# Recognition of Rof by a Helical Minibinder

The target was Rof, a transcriptional antiterminator from Pseudomonadota.

Target sequence: MNDAAYQPISCVSHERLEFAVLKRQWLNINVKQGEHAGRHRLLPLDVYAREGVEWLEAQTDAGEKLTFRLDWLSF

The starting design was an 89-residue minibinder: QPKISKEELDIVREIADVFFEFLRAARNGENVDSAKSKLRFLVSQLRDTPNGDARRLRRKIVKFLDGGYNRERSREIFAILRKIIKEAQ

Predicted complex (target, then binder):
């Protein structure tokens, strides 16, 4: 695992999330660490930056809205 | 603040599709001329829009197509697309 500092994800991955938000596409995302580590089926709702860190707001298949650091995601 | 029209929103949604197609084609080394021509046509239909975000979208896409790929420019375009589409919901 990388250090605690945020590492920008690849352009390809970022663009995929952006497009999924626009198209309301469900994605199978592995969360590599944190409270919600594991595999999820997520509906991306927003991608944003705050204080130098990039975040995904997404809805779970149970309807819960969660926020994830982008560099913790693989998909 | 003038609201985006239904016709203009349909154009913006198509811009999003073609823009993503353009980015994927460019990254894969595929011919992008068709996607570029489509984008130029679509943004030209927004020339007279009173909506400020749609005007900004047109300008950013024209600049992107003239200046080539740039991570920050791509992010700016997606941000404008998200804003327009989210506010129209």
């Amino acid at each position: 695992m990388n250090d605690a500092a945020y590492q920008p994800i690849s352009c390809v991955s970022h663009e995929r999330l952006e497009f999924a938000v626009l198209k309301r596409q469900w994605l199978n995302i592995n969360v590599k660490q944190g409270e919600h580590a594991g595999r999820h089926r997520l509906l991306p709702l927003d991608v944003y930056a705050r204080e130098g860190v990039e975040w995904l707001e997404a809805q779970t298949d149970a309807g819960e809205k969660l926020t994830f650091r982008l560099d913790w995601l693989s998909f | 603040q003038p609201k985006i029209s239904k016709e203009e929103l349909d154009i913006v949604r198509e811009i999003a599709d073609v823009f993503f197609e353009f980015l994927r084609a460019a990254r894969n080394g595929e011919n992008v001329d068709s996607a570029k021509s489509k984008l130029r046509f679509l943004v030209s239909q927004l020339r007279d829009t009173p909506n400020g975000d749609a005007r900004r979208l047109r300008r950013k896409i024209v600049k992107f197509l003239d200046g080539g790929y740039n991570r920050e420019r791509s992010r700016e375009i997606f941000a404008i697309l998200r804003k327009i589409i989210k506010e129209a919901q």

The site on Rof centered on a helix bearing Cys11, Val12, His14, Glu15, Arg16, Glu18, Phe19, Val21, Leu22 and Lys23, with neighboring strand residues Leu45, Asp46, Val47 and Glu54. The binder faced it mainly through helices 1 and 4.

All structures and binding effects described here were computed, not measured. Each variant carried one change to the reference, meaning the best design up to that point.

## 1. Phe20 to Tyr

Phe20, in binder helix 1, lay against Rof's Glu15, Arg16 and Phe19. Tyr was predicted to enhance binding greatly, and this variant became the reference. The new ring kept the same partners. A hydroxyl may suit these partly charged surroundings, but the contacts did not explain the gain.

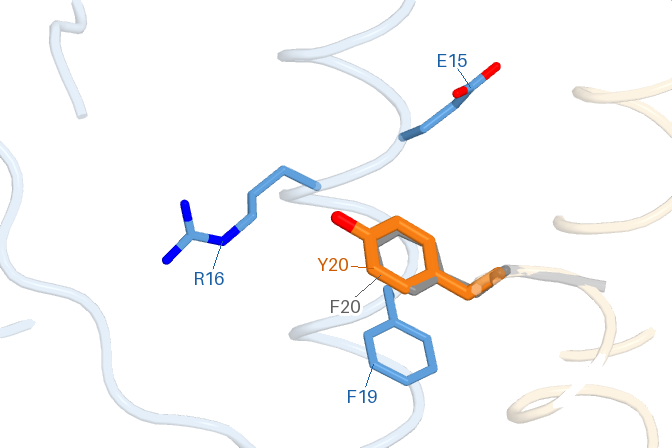
Phe20 to Tyr beside Glu15, Arg16 and Phe19, with the old side chain gray, the new one orange and target residues blue. Only one of the repeated predictions is pictured each time, with dashes for its possible hydrogen bonds; only those that persist from model to model count as bonds in the text.

## 2. Tyr69 to Arg

Tyr69, in a binder loop, hydrogen-bonded to Rof's Glu15. Once it became Arg, the modelled grip was looser than that of the reference. Arg69 found no lasting partner, although the binder's Arg71 gained a salt bridge to Rof's Glu54. A well-placed hydroxyl apparently served Glu15 better than a flexible cation.

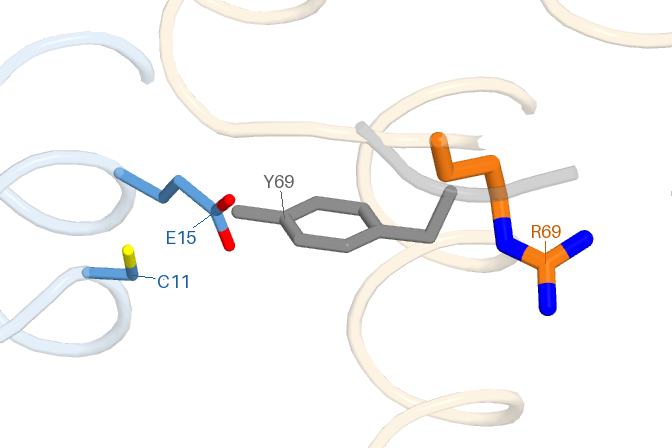
Tyr69 to Arg, with Rof's Cys11 and Glu15.

## 3. Ser74 to Gly

In the reference, Ser74 of binder helix 4 only grazed Rof's Glu15. The Gly variant's predicted binding was weaker. Even that light contact disappeared, and glycine's flexibility may also have destabilized the helix.

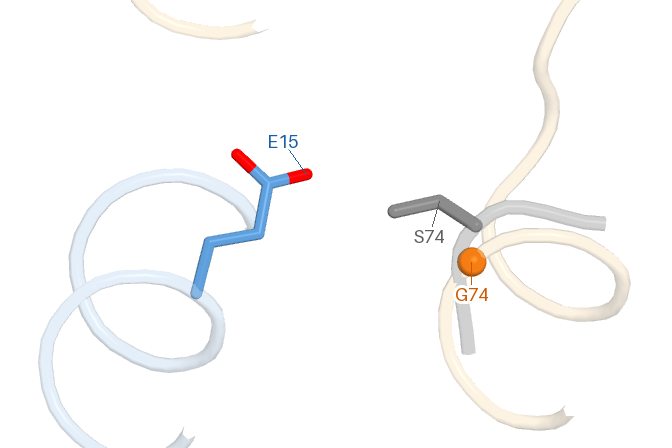
Ser74 to Gly, with Rof's Glu15.

## 4. Arg75 to Glu

Arg75, in binder helix 4, rested against Rof's His14 and formed a salt bridge with its Glu54. Glu was predicted to reduce binding. It retained the His14 contact but brought a negative charge close to Glu54. Repulsion probably outweighed the bridge that the binder's Arg71 gained with that same residue.

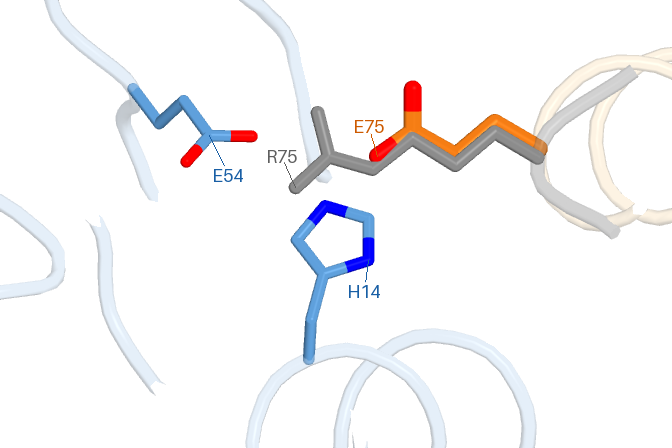
Arg75 to Glu, with Rof's His14 and Glu54.

## 5. Arg27 to His

Arg27, in binder helix 1, touched Rof's Val12 and paired with the charge of its Glu15. With His in place, the binder was expected to grip far more tightly, and this variant became the reference. His27 lay against both residues and hydrogen-bonded to Glu15, while the binder's Tyr69 gained contact with Rof's Cys11. A compact ring offering both packing and a hydrogen bond seemingly fitted better than a long, charged chain.

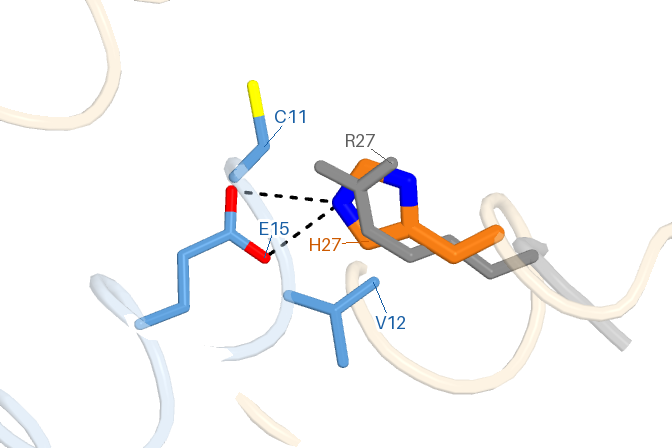
Arg27 to His, with Rof's Cys11, Val12 and Glu15.

## 6. Arg82 to Lys

Arg82, in binder helix 4, formed salt bridges with Rof's Glu18 and Asp46 and leaned on its Val21 and Leu22. The Lys variant's computed binding was stronger, so it became the reference. Lys82 preserved these contacts and restored a hydrogen bond to Rof's Val47 backbone, which Arg had made in the starting design. The smaller ammonium group may have nestled more easily among these oxygens.

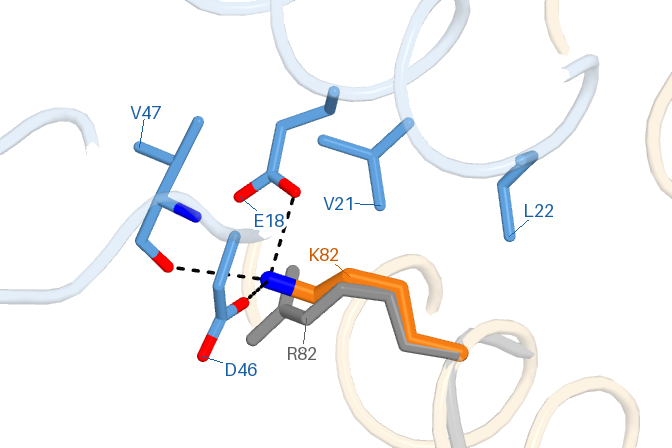
Arg82 to Lys, with Rof's Glu18, Val21, Leu22, Asp46 and Val47.

## 7. Phe78 to Met

Phe78, in binder helix 4, covered Rof's Glu15, Glu18 and Leu22. The prediction for Met was reduced binding. Met78 no longer reached Glu15. The binder's Tyr69 lost Rof's Cys11, and its Lys82 exchanged packing against Val21 for packing against Glu18. A slender chain probably filled this space less well than a flat ring.

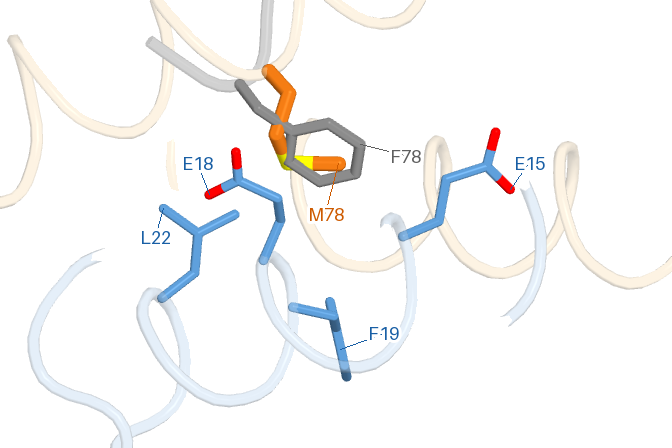
Phe78 to Met, with Rof's Glu15, Glu18, Phe19 and Leu22.

## 8. Phe78 to Tyr

The same binder ring, lying over Rof's Glu15, Glu18 and Leu22, was next given a hydroxyl. The modelled grip became far looser. Tyr78 traded Glu15 for Rof's Phe19, and the surrounding interface rearranged. Despite new contacts elsewhere, the binder's Tyr69 lost Rof's Cys11 and Glu15, and its Arg75 lost His14. The hydroxyl apparently could not be accommodated without disturbing the fit.

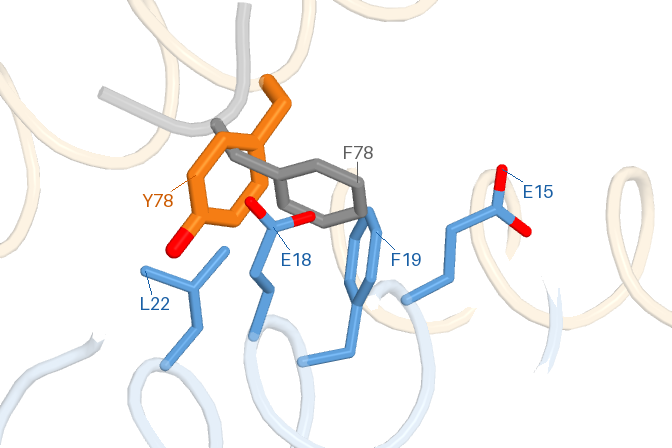
Phe78 to Tyr, with Rof's Glu15, Glu18, Phe19 and Leu22.

## 9. Lys82 to Gln

The binder's Lys82 engaged Rof's Glu18, Asp46, Val21, Leu22 and the Val47 backbone. Predicted binding of the Gln variant was weaker than that of the reference. Gln82 only touched Val21 and hydrogen-bonded to Asp46. A shorter, neutral amide was evidently a poor substitute for a cation between acidic residues.

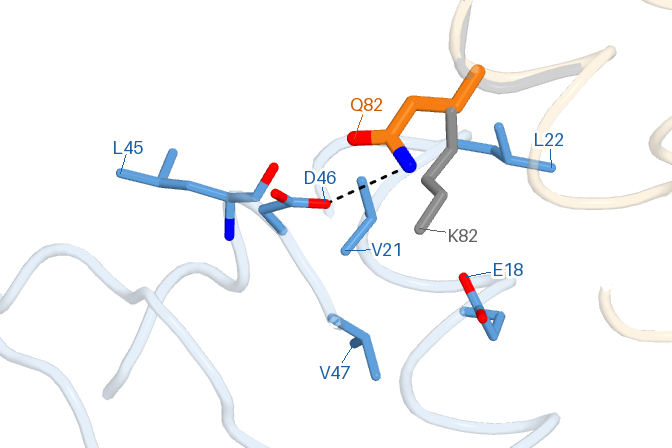
Lys82 to Gln, with Rof's Glu18, Val21, Leu22, Leu45, Asp46 and Val47.

## 10. Arg75 to His

The binder's Arg75 still met Rof's His14 and Glu54. His was predicted to leave binding about unchanged, and the reference stood. His75 gave up the salt bridge but both touched and hydrogen-bonded to His14. Together with the Glu variant, this suggested that the positive charge was replaceable, whereas a negative one was unwelcome.

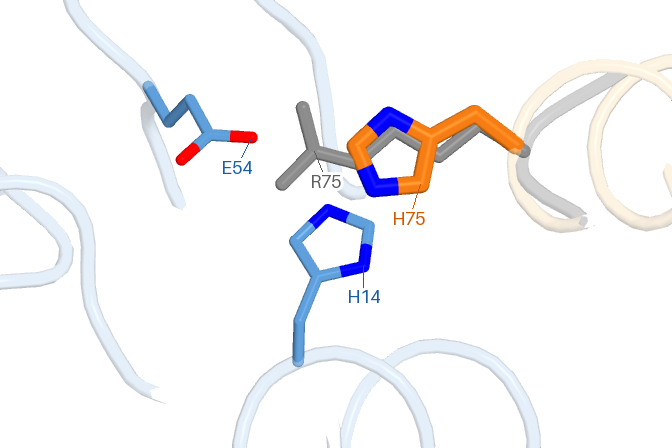
Arg75 to His, with Rof's His14 and Glu54.

## 11. Ala16 to Trp

Ala16, in binder helix 1, made only glancing contact with Rof's Phe19 and Leu22. Once it became Trp, the expected grip was far looser. Trp16 settled against Leu22, but the binder's Phe78 and Leu81 lost that residue, and its Lys82 lost Rof's Val21. The bulky indole probably crowded helix 4 away from this hydrophobic patch.

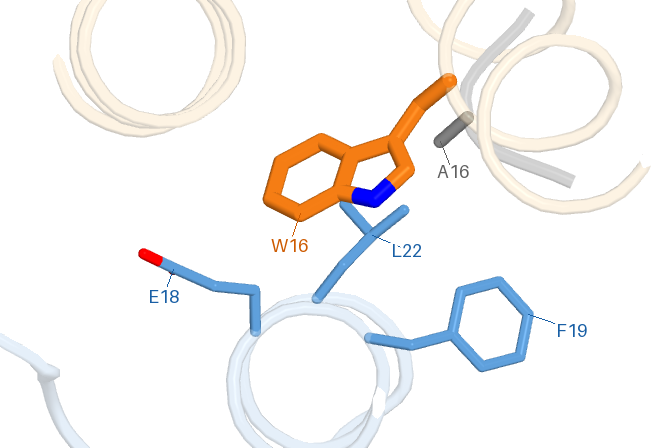
Ala16 to Trp, with Rof's Glu18, Phe19 and Leu22.

## 12. Leu23 to Asn

Leu23, in binder helix 1, lay against Rof's Glu15. The Asn variant's computed binding was on par with the reference, which was retained. Asn23 kept that contact, although the binder's Tyr69 slipped from Rof's Cys11. Asn and Leu are similar in size, which may have mattered more here than polarity.

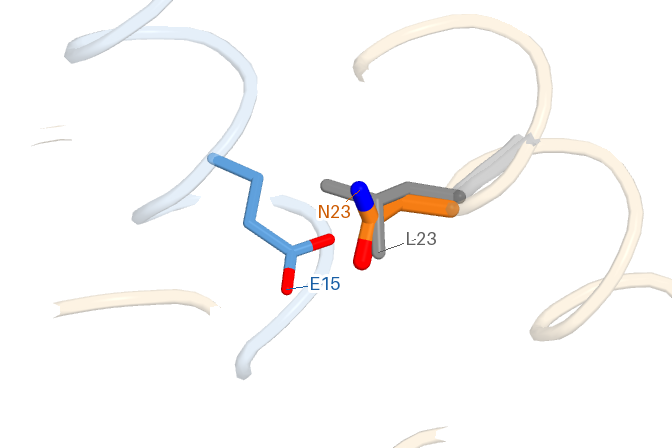
Leu23 to Asn, with Rof's Glu15.

## 13. Lys86 to Val

Lys86, near the end of binder helix 4, hydrogen-bonded to the backbone of Rof's Leu45. Val had little predicted effect on binding and was not adopted. Val86 merely brushed Rof's Val21, while the binder's Ile85 gained contact with Leu22. Either the peripheral hydrogen bond contributed little or the new packing offset its loss.

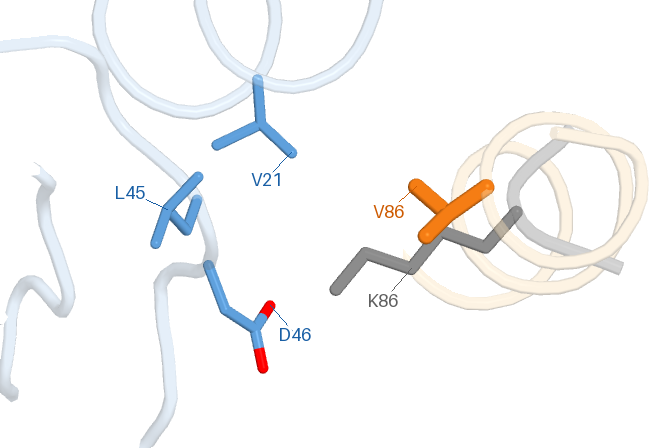
Lys86 to Val, with Rof's Val21, Leu45 and Asp46.

## 14. Lys82 to Gly

The binder's Lys82 linked Glu18, Val21 and Leu22 on Rof's helix with strand residues Asp46 and Val47. With Gly there, the modelled grip was looser. Only a faint contact with Leu22 survived. As with Gln, the loss of charge and reach was the likely cause.

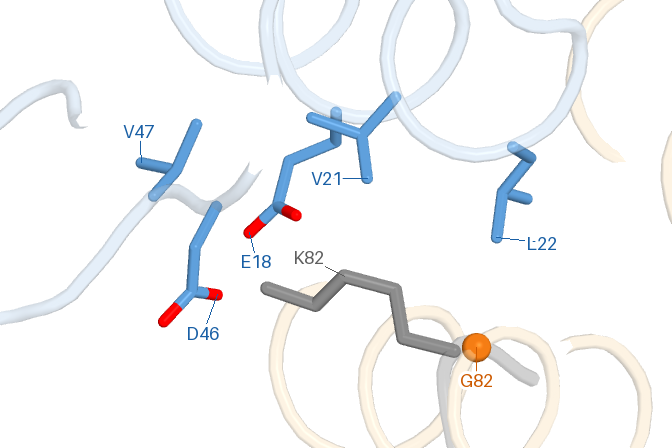
Lys82 to Gly, with Rof's Glu18, Val21, Leu22, Asp46 and Val47.

## 15. Leu23 to His

The binder's Leu23, resting on Rof's Glu15, was next replaced by His. This variant's predicted binding was far weaker. His23 touched Glu15 and Rof's Phe19, which also drew in the binder's own Phe19 and Phe78. Meanwhile the binder's Tyr20 lost Rof's Glu15 and Arg16, and its Tyr69 lost Cys11. Since Asn was tolerated, the ring's shape, rather than its polarity, probably displaced Tyr20.

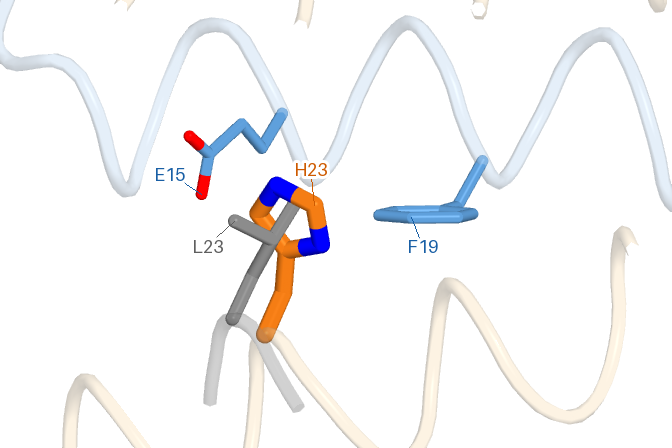
Leu23 to His, with Rof's Glu15 and Phe19.

## 16. Lys86 to Arg

The binder's Lys86 donated a hydrogen bond to Rof's Leu45 backbone. Arg was predicted to leave binding much the same, and the reference stood. Arg86 kept the bond and added a salt bridge to Rof's Asp46. Such pairs may be worth little at an interface edge, where water competes for them.

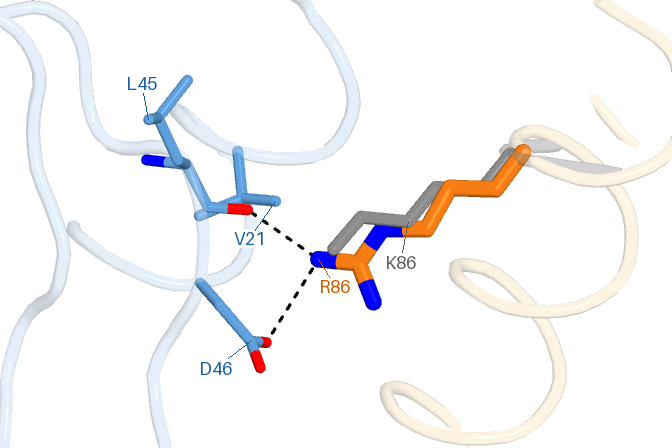
Lys86 to Arg, with Rof's Val21, Leu45 and Asp46.

## 17. Gly52 to Ala

Gly52, in binder helix 3, had no persistent contact with Rof. Once it became Ala, the expected grip was about as tight as before, and the change was not kept. Ala52 also stayed clear of the target, which probably explained the indifference.

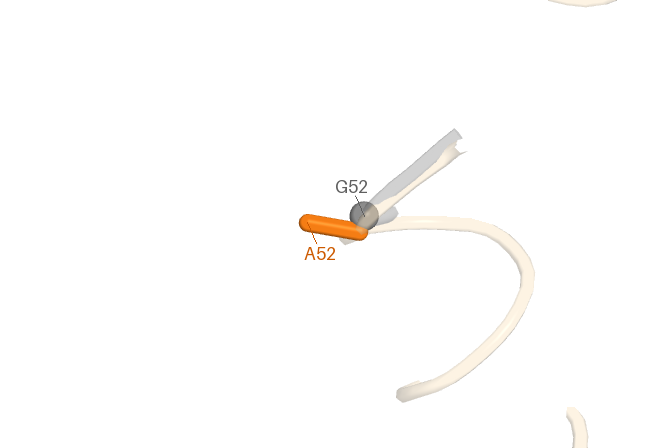
Gly52 to Ala, with no Rof residue near enough to be drawn.

## What Rof asked of a binder

The best design combined Phe20 to Tyr, Arg27 to His and Arg82 to Lys. Its interface was modelled with confidence, and its predicted binding far exceeded that of the starting design.

Final sequence: QPKISKEELDIVREIADVFYEFLRAAHNGENVDSAKSKLRFLVSQLRDTPNGDARRLRRKIVKFLDGGYNRERSREIFAILKKIIKEAQ

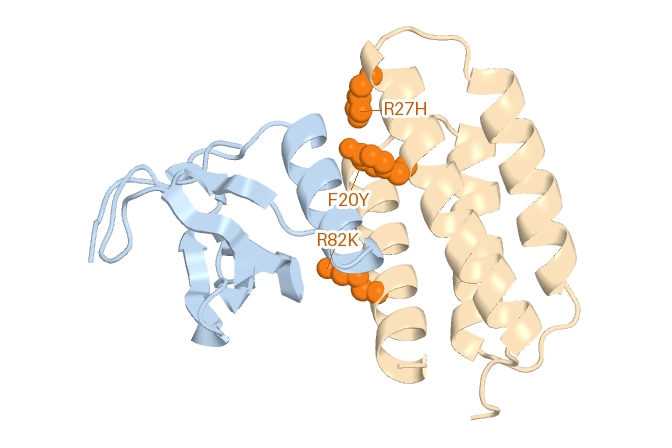
The final complex, with Rof pale blue, the binder pale orange and side chains differing from the start as orange spheres.

The predictions favored surrounding Rof's Glu15 with well-fitted rings: Tyr at binder position 20, His at 27 and Tyr at 69, the latter two supplying hydrogen bonds, and Phe at 78, which also covered Glu18 and Leu22. Position 82 called for a long cation, preferably Lys, between Rof's Glu18 and Asp46. The binder's Asp17 paired with Rof's Lys23 and its Leu81 met Leu22, but neither was varied.

Other binder positions allowed some choice: Leu or Asn at 23, Arg or His at 75, and Lys, Arg or Val at 86. The predictions argued against bulky rings at 16 or 23, Arg at 69, Gly at 74, an acid at 75, Met or Tyr at 78, and uncharged residues at 82. The largest predicted losses came when a new side chain gained a contact while its neighbors lost theirs.